The target is a DUF6894 domain-containing protein from Bosea, possibly a single domain of it. Its site combines a helix face with neighbouring strand and loop residues, mixing hydrophobic side chains with many acidic ones.

Target sequence: MPTYNVRMDVGEGPDGGEPMEFSDASAARRDAQIAMTEMARDHIPGKRKAHLAVEIDDDRGAAIYRAKLEFSGYDGEEPETDPEQQLPNGPRE

The starting binder is a nanobody: QLQLVESGGGLVQAGGSMRLSCAASRNIEYMIVGWHRQAPGKQRELVAKIYRENTNYADSVKGRFTISRDNTKNTVYLQMNSLKVEDTAVYYCAASFGFYGQEYWGQGTQVTVSS

Modelled complex:
Amino acid sequence: MPTYNVRMDVGEGPDGGEPMEFSDASAARRDAQIAMTEMARDHIPGKRKAHLAVEIDDDRGAAIYRAKLEFSGYDGEEPETDPEQQLPNGPRE
Amino acid sequence: QLQLVESGGGLVQAGGSMRLSCAASRNIEYMIVGWHRQAPGKQRELVAKIYRENTNYADSVKGRFTISRDNTKNTVYLQMNSLKVEDTAVYYCAASFGFYGQEYWGQGTQVTVSS
């Protein structure tokens, strides 16, 4: 079975990773996608923000998959952009 | 918010067999699950771990112990054969995501191997 290098990040930076066997690249990618949903379930509750990531390389070090999940939550409505920061493009430049 | 409960420990004679179970309160299919043990006066040590179909064993148990899982029951097993007095310990189930340290622990089950 082919070996892939899998690294995971639950908000503290990527780990050192480990070699893992999967039947093919598609299986490794699908596994990582499901794992990220499970990571989110455990690492989002109680937080306003979370950053999760998975990286998969083949056994030659070539990148075959990169995925990120970024969560932001706000009580009430999302804060509006500061009106002073929404200056119109200078129509008289 | 994940609970792990070990069961199946007890007293067994040397040369005997025993199976431990680790029941999870929810799906653990995509977690790294491991069995650790701690004998009196010793440091806790990894015995076996499983992720998907990848397994790893401590040298002291290779060929005698088998880790497996049943995802339909959210349960991980440790089959222990050819037991030795040196296998006497409290056995703990642990689970984590990725390759970070163990995030969740059970309370342990005692295994006592008598000669």

Numbering is sequential along each chain, not by an antibody scheme. All structures and binding changes are computed predictions, not measurements.

Initially, the binder's CDR1 lies against the helix, CDR2 reaches target Glu18, Met20 and Asp31, and CDR3 spans the helix and the loop around target Asp15.

Trial 1 swaps Tyr100→Pro in CDR3, and the binder is predicted to bind worse. Tyr100 rests against target Asp15, whereas the variant cannot be placed reliably. Proline may restrict the loop unfavourably in this sequence.

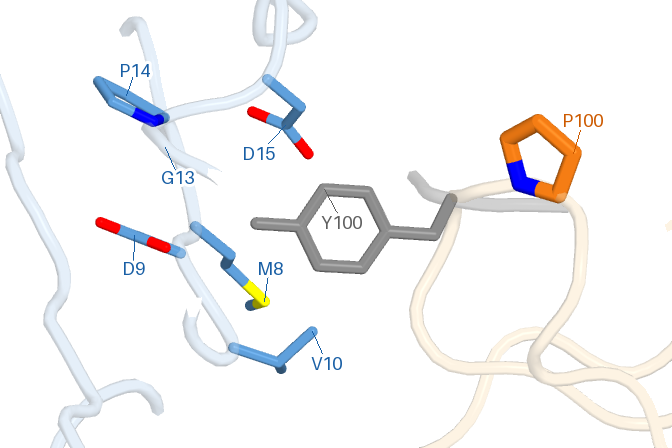
Tyr100→Pro overlaid on the earlier pose near target Pro14 and Asp15, with the old side chain gray, the new orange and target residues blue. Only one of the repeated predictions is pictured each time, with dashes for its possible hydrogen bonds; only those that persist from model to model count as bonds in the text.

Trial 2 combines Phe99→Ser and Tyr100→Pro, and predicted affinity roughly equals that of the running best. Phe99 contacts target Val6, Met20 and the Asp15 loop; Ser99 instead hydrogen-bonds to the backbone of target Met8, while Pro100 touches target Asp15. The new contacts may offset the losses. The starting design is retained.

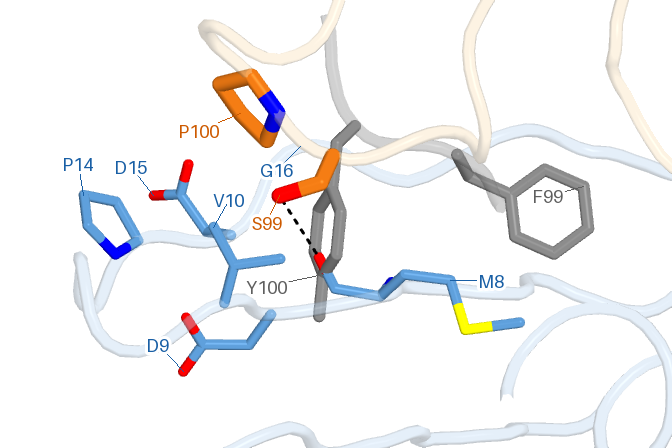
Phe99→Ser and Tyr100→Pro near target Met8 and Asp15, with the old binder overlaid on the new pose.

In trial 3, after Phe97→Tyr and Tyr100→Pro, predicted affinity is reduced. Phe97 lies against target Glu38, Met39 and Asp42 on the helix. The variant's placement is uncertain, but the proline alone already gives a comparable loss.

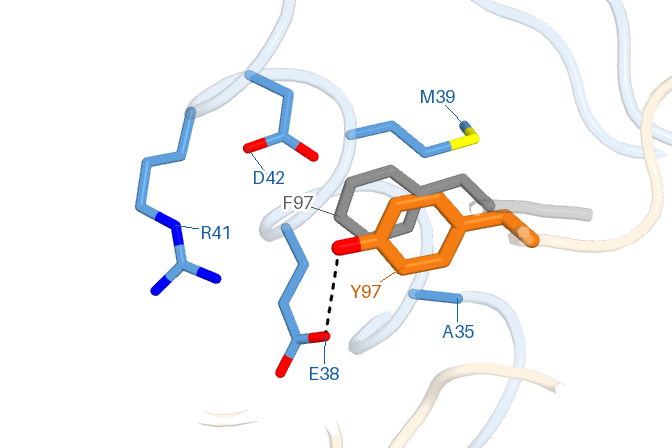
Phe97→Tyr near target Glu38, Met39 and Asp42.

Trial 4 pairs Phe97→Tyr with Gly98→Phe and is modelled as strongly affinity-enhancing. Tyr97 stays on the helix and adds a hydrogen bond to target Glu38. Where Gly98 only grazes the target, Phe98 nestles against target Val6, Met8, Met20 and Ala35. Binder Phe99 trades several loop contacts for target Met39, and binder Ile32 gains target Met20. Filling the hydrophobic patch plausibly helps, although neither swap is tested alone. Both enter the running best.

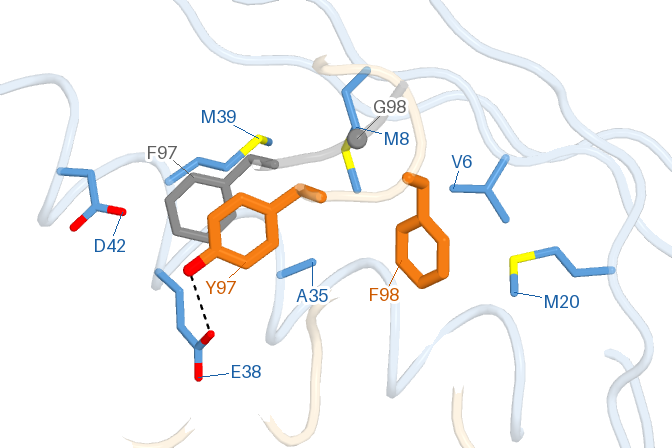
Phe97→Tyr and Gly98→Phe among target Val6, Met8, Met20, Ala35 and Glu38.

When trial 5 introduces Phe98→Tyr, predicted affinity falls sharply. The ring keeps target Val6 and Met20 but loses Met8 and Ala35, and a new backbone hydrogen bond to target Gly17 does not compensate. The hydroxyl probably suits this nonpolar patch poorly.

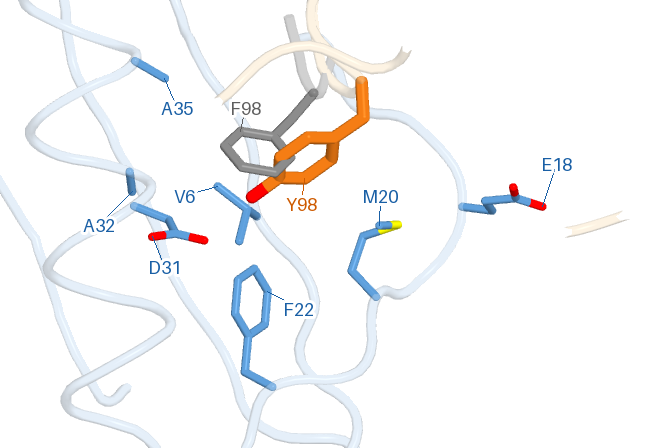
Phe98→Tyr near target Val6, Met20 and Ala35.

In trial 6, the Ile32→His variant's modelled interaction is much weaker than the running best's. Ile32, in CDR1, leans on target Met20, which histidine scarcely reaches, and binder Asn54 loses its packing against target Met20 and Glu21. A branched hydrocarbon seems to fit beside this methionine better than a polar ring.

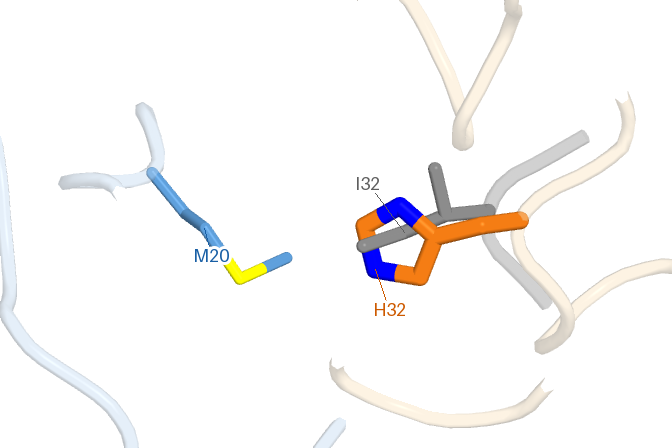
Ile32→His beside target Met20.

With Tyr30→Ile in place in trial 7, the binder is expected to bind far worse. Both CDR1 side chains touch target Asp31 and Ile34, but isoleucine meets target Ala35 instead of Glu38. Binder Asn54 again loses packing, suggesting that the shorter side chain changes how the binder sits.

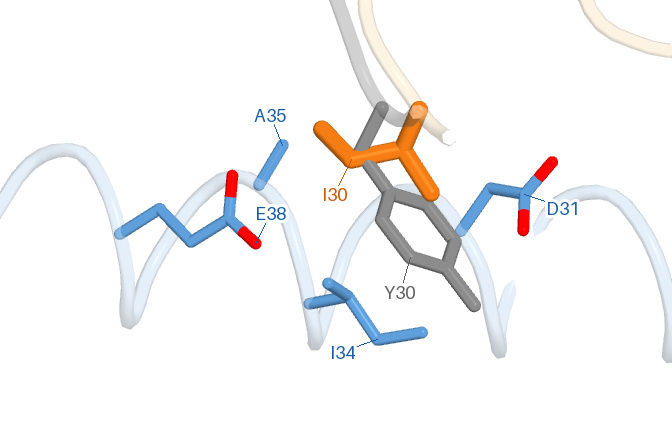
Tyr30→Ile near target Asp31, Ile34, Ala35 and Glu38.

Trial 8 swaps Asn54→Lys in CDR2, and predicted affinity trails the running best by a wide margin. Lysine forms a salt bridge with target Glu21 but gives up asparagine's hydrogen bond to that residue's backbone and its contact with target Met20. Close fit apparently matters more here than complementary charge.

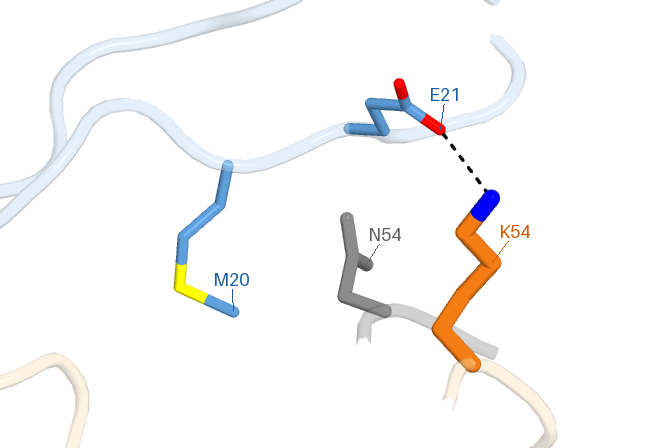
Asn54→Lys beside target Met20 and Glu21.

After Ile32→Thr and Tyr100→Gly in trial 9, computed affinity is reduced. The smaller, more polar Thr32 largely loses target Met20. Tyr100 has no stable contact at this stage, and Gly100 only brushes target Asp15 and Gly16. Lost methionine packing would agree with trial 6, but the swaps are not separated.

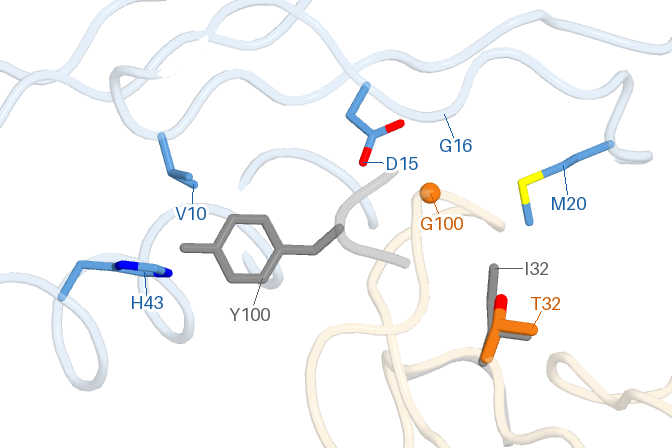
Ile32→Thr and Tyr100→Gly near target Met20, Asp15 and Gly16.

Trial 10, Arg26→Ser with Tyr51→Asn, is modelled as strongly affinity-reducing. Arg26 in CDR1 forms a salt bridge with target Asp42, while Tyr51 in CDR2 contacts target Met20 and Phe22 and hydrogen-bonds to target Asp31. The shorter replacements probably cannot reach these partners, though no dependable structure confirms it.

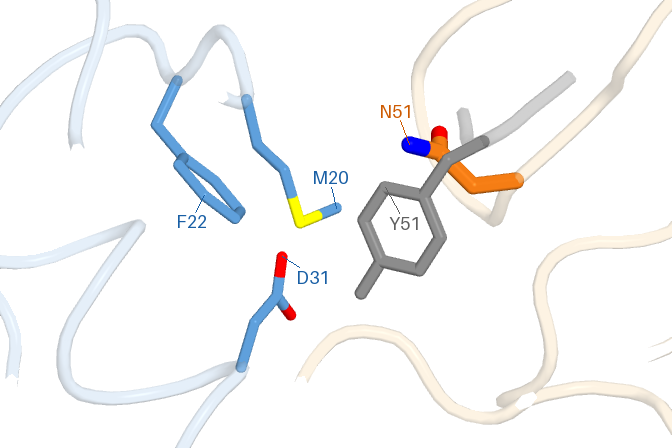
Tyr51→Asn near target Met20, Phe22 and Asp31.

When trial 11 introduces Tyr97→Leu, predicted affinity falls steeply. Tyr97 covers target Ala35, Glu38 and Met39, and the variant has no reliable placement. Leucine lacks both the broad ring and the hydroxyl that can bond to target Glu38, so hydrophobicity alone appears insufficient.

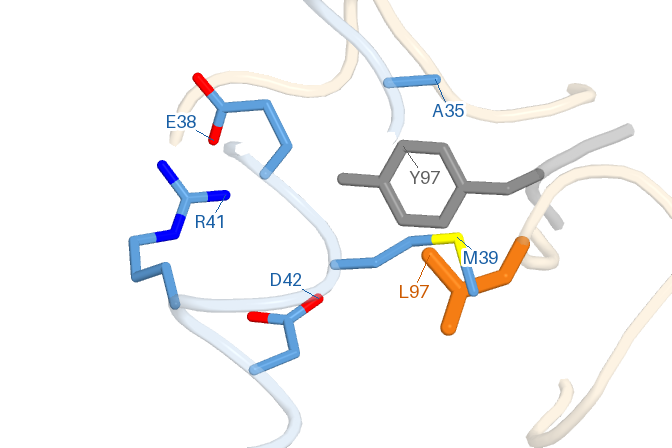
Tyr97→Leu near target Ala35, Glu38 and Met39.

In trial 12, the Phe99→Met variant's modelled interaction gains strength over the running best. Methionine keeps the contacts with target Met8, Asp15 and Met39 and adds Val10. The backbones of binder Tyr100 and Gly101 now hydrogen-bond to target Asp15, suggesting that a flexible side chain lets CDR3 settle closer. This swap is carried forward.

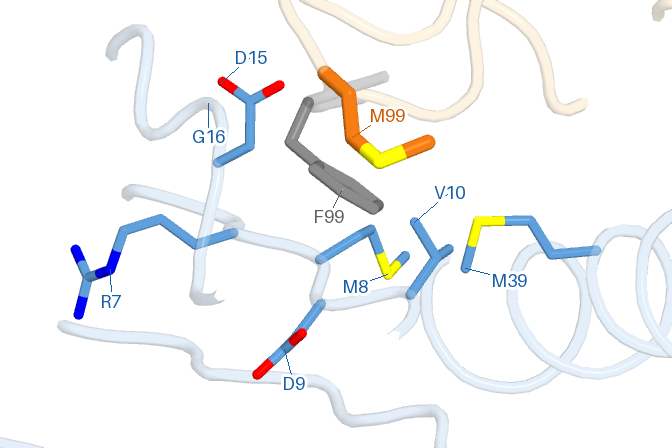
Phe99→Met among target Met8, Val10, Asp15 and Met39.

With Phe98→Pro and Gly101→Glu in trial 13, the binder is predicted to bind far worse. Its position is unresolved, and either swap could be responsible. Proline removes the ring from the hydrophobic patch, and glutamate brings negative charge to a position bonded to target Asp15.

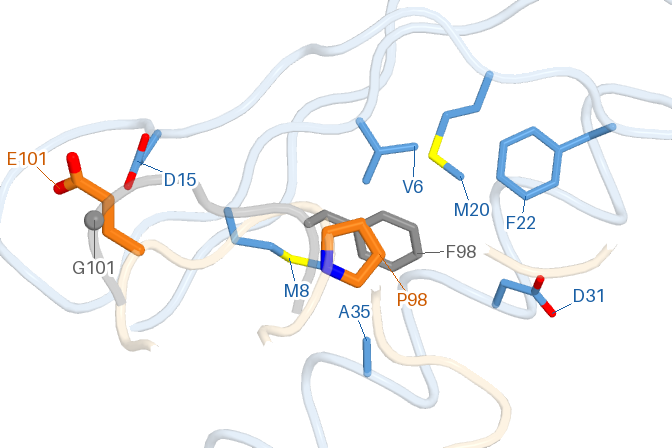
Phe98→Pro and Gly101→Glu overlaid on the earlier pose near target Met8, Asp15 and Met20.

Trial 14 applies Tyr100→Pro to the running best, and predicted affinity lags far behind. Tyr100 now hydrogen-bonds to target Asp15 and the backbone of Glu18, whereas proline only skims target Gly17. Binder Gly101 also loses its bond to target Asp15. Proline has no backbone NH to donate, which may explain why it costs more here than in trial 1.

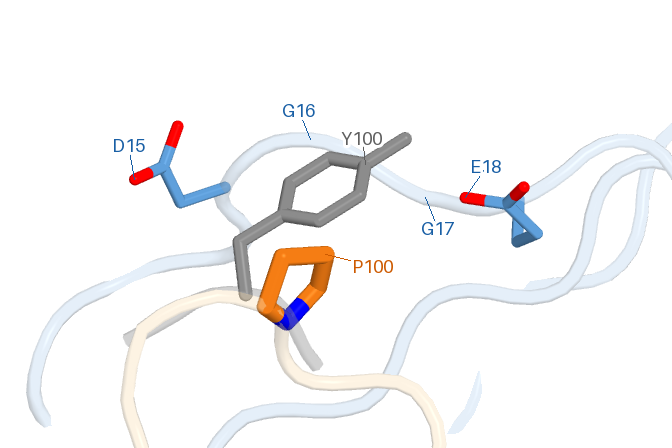
Tyr100→Pro beside target Asp15, Gly16, Gly17 and Glu18.

After Asn56→Tyr and Tyr97→Asn in trial 15, expected affinity is greatly reduced. Asn56, in CDR2, hardly meets target Glu18, while Tyr97 sits firmly on the helix. The variant yields no trustworthy arrangement; losing the ring at 97 would fit trial 11, but Tyr56 may contribute.

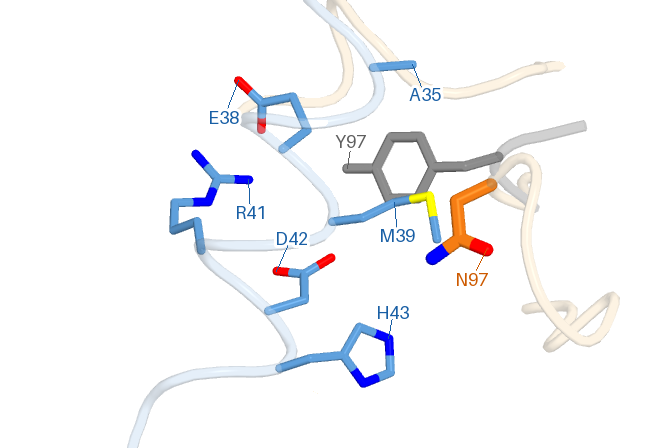
Tyr97→Asn near target Ala35, Glu38 and Met39.

Trial 16, Asn56→His with Phe98→Arg, is computed to be strongly affinity-reducing. The new contacts are uncertain. Asn56 is peripheral, so the likelier cause is a charged arginine replacing the ring among target Val6, Met8, Met20 and Ala35.

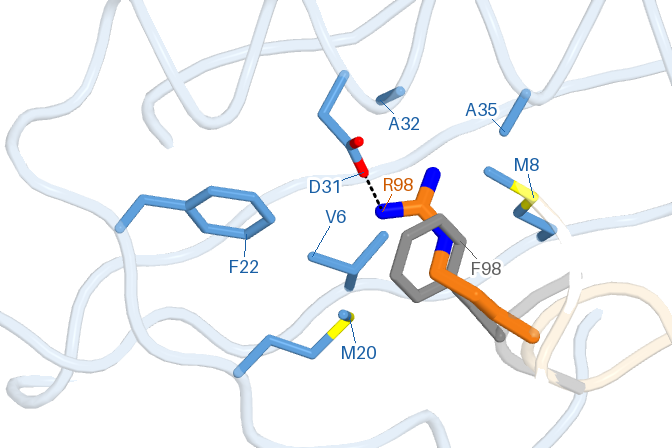
Phe98→Arg among target Val6, Met8, Met20 and Ala35.

When trial 17 introduces Tyr30→Arg and Phe98→Tyr, predicted affinity drops sharply. Arg30 keeps tyrosine's contact with target Ile34 and forms salt bridges with target Asp31 and Glu38. Tyr98 again leaves target Met8 and Ala35, this time hydrogen-bonding to target Asp31, and binder Ile32, Lys49 and Tyr51 lose contacts. The added charge pairs apparently cannot rescue the displaced ring.

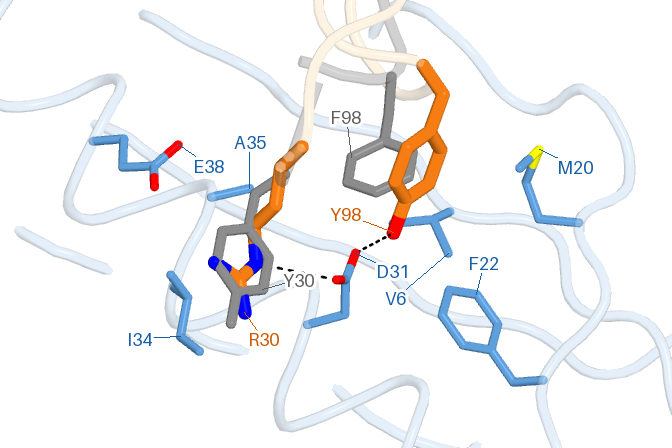
Tyr30→Arg and Phe98→Tyr near target Met20, Asp31, Ile34 and Glu38.

The overall best design comes from trial 12 and carries Phe97→Tyr, Gly98→Phe and Phe99→Met. It is predicted to bind far better than the start, with a confidently modelled interface.

Its sequence: QLQLVESGGGLVQAGGSMRLSCAASRNIEYMIVGWHRQAPGKQRELVAKIYRENTNYADSVKGRFTISRDNTKNTVYLQMNSLKVEDTAVYYCAASYFMYGQEYWGQGTQVTVSS

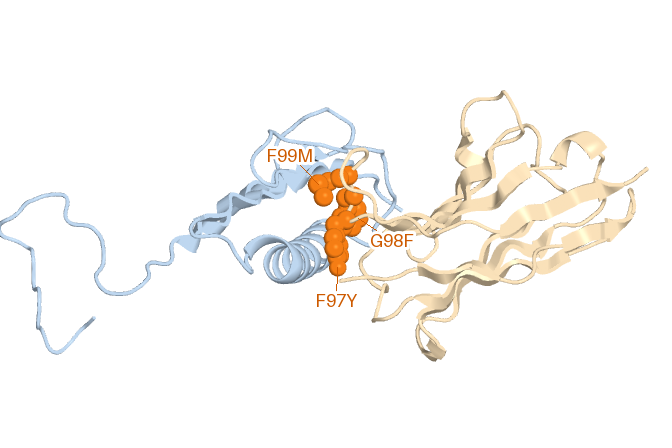
The final complex, with the target pale blue, the binder pale orange and side chains that differ from the start as orange spheres.

The predictions favor a binder whose CDR3 covers the target's hydrophobic surface. That means tyrosine at 97 against the helix, phenylalanine at 98 among target Val6, Met8, Met20 and Ala35, and flexible methionine at 99 reaching target Val10, with the backbone at 100 and 101 free to bond to target Asp15. Around this core, they favor keeping the binder's aromatic Tyr30, aliphatic Ile32 and hydrogen-bonding Asn54, and probably Arg26 and Tyr51, which are tested only together. They disfavor polar groups at 98 or 32, loss of the ring at 97, proline at 100 in this loop, and new salt bridges that come at the expense of packing.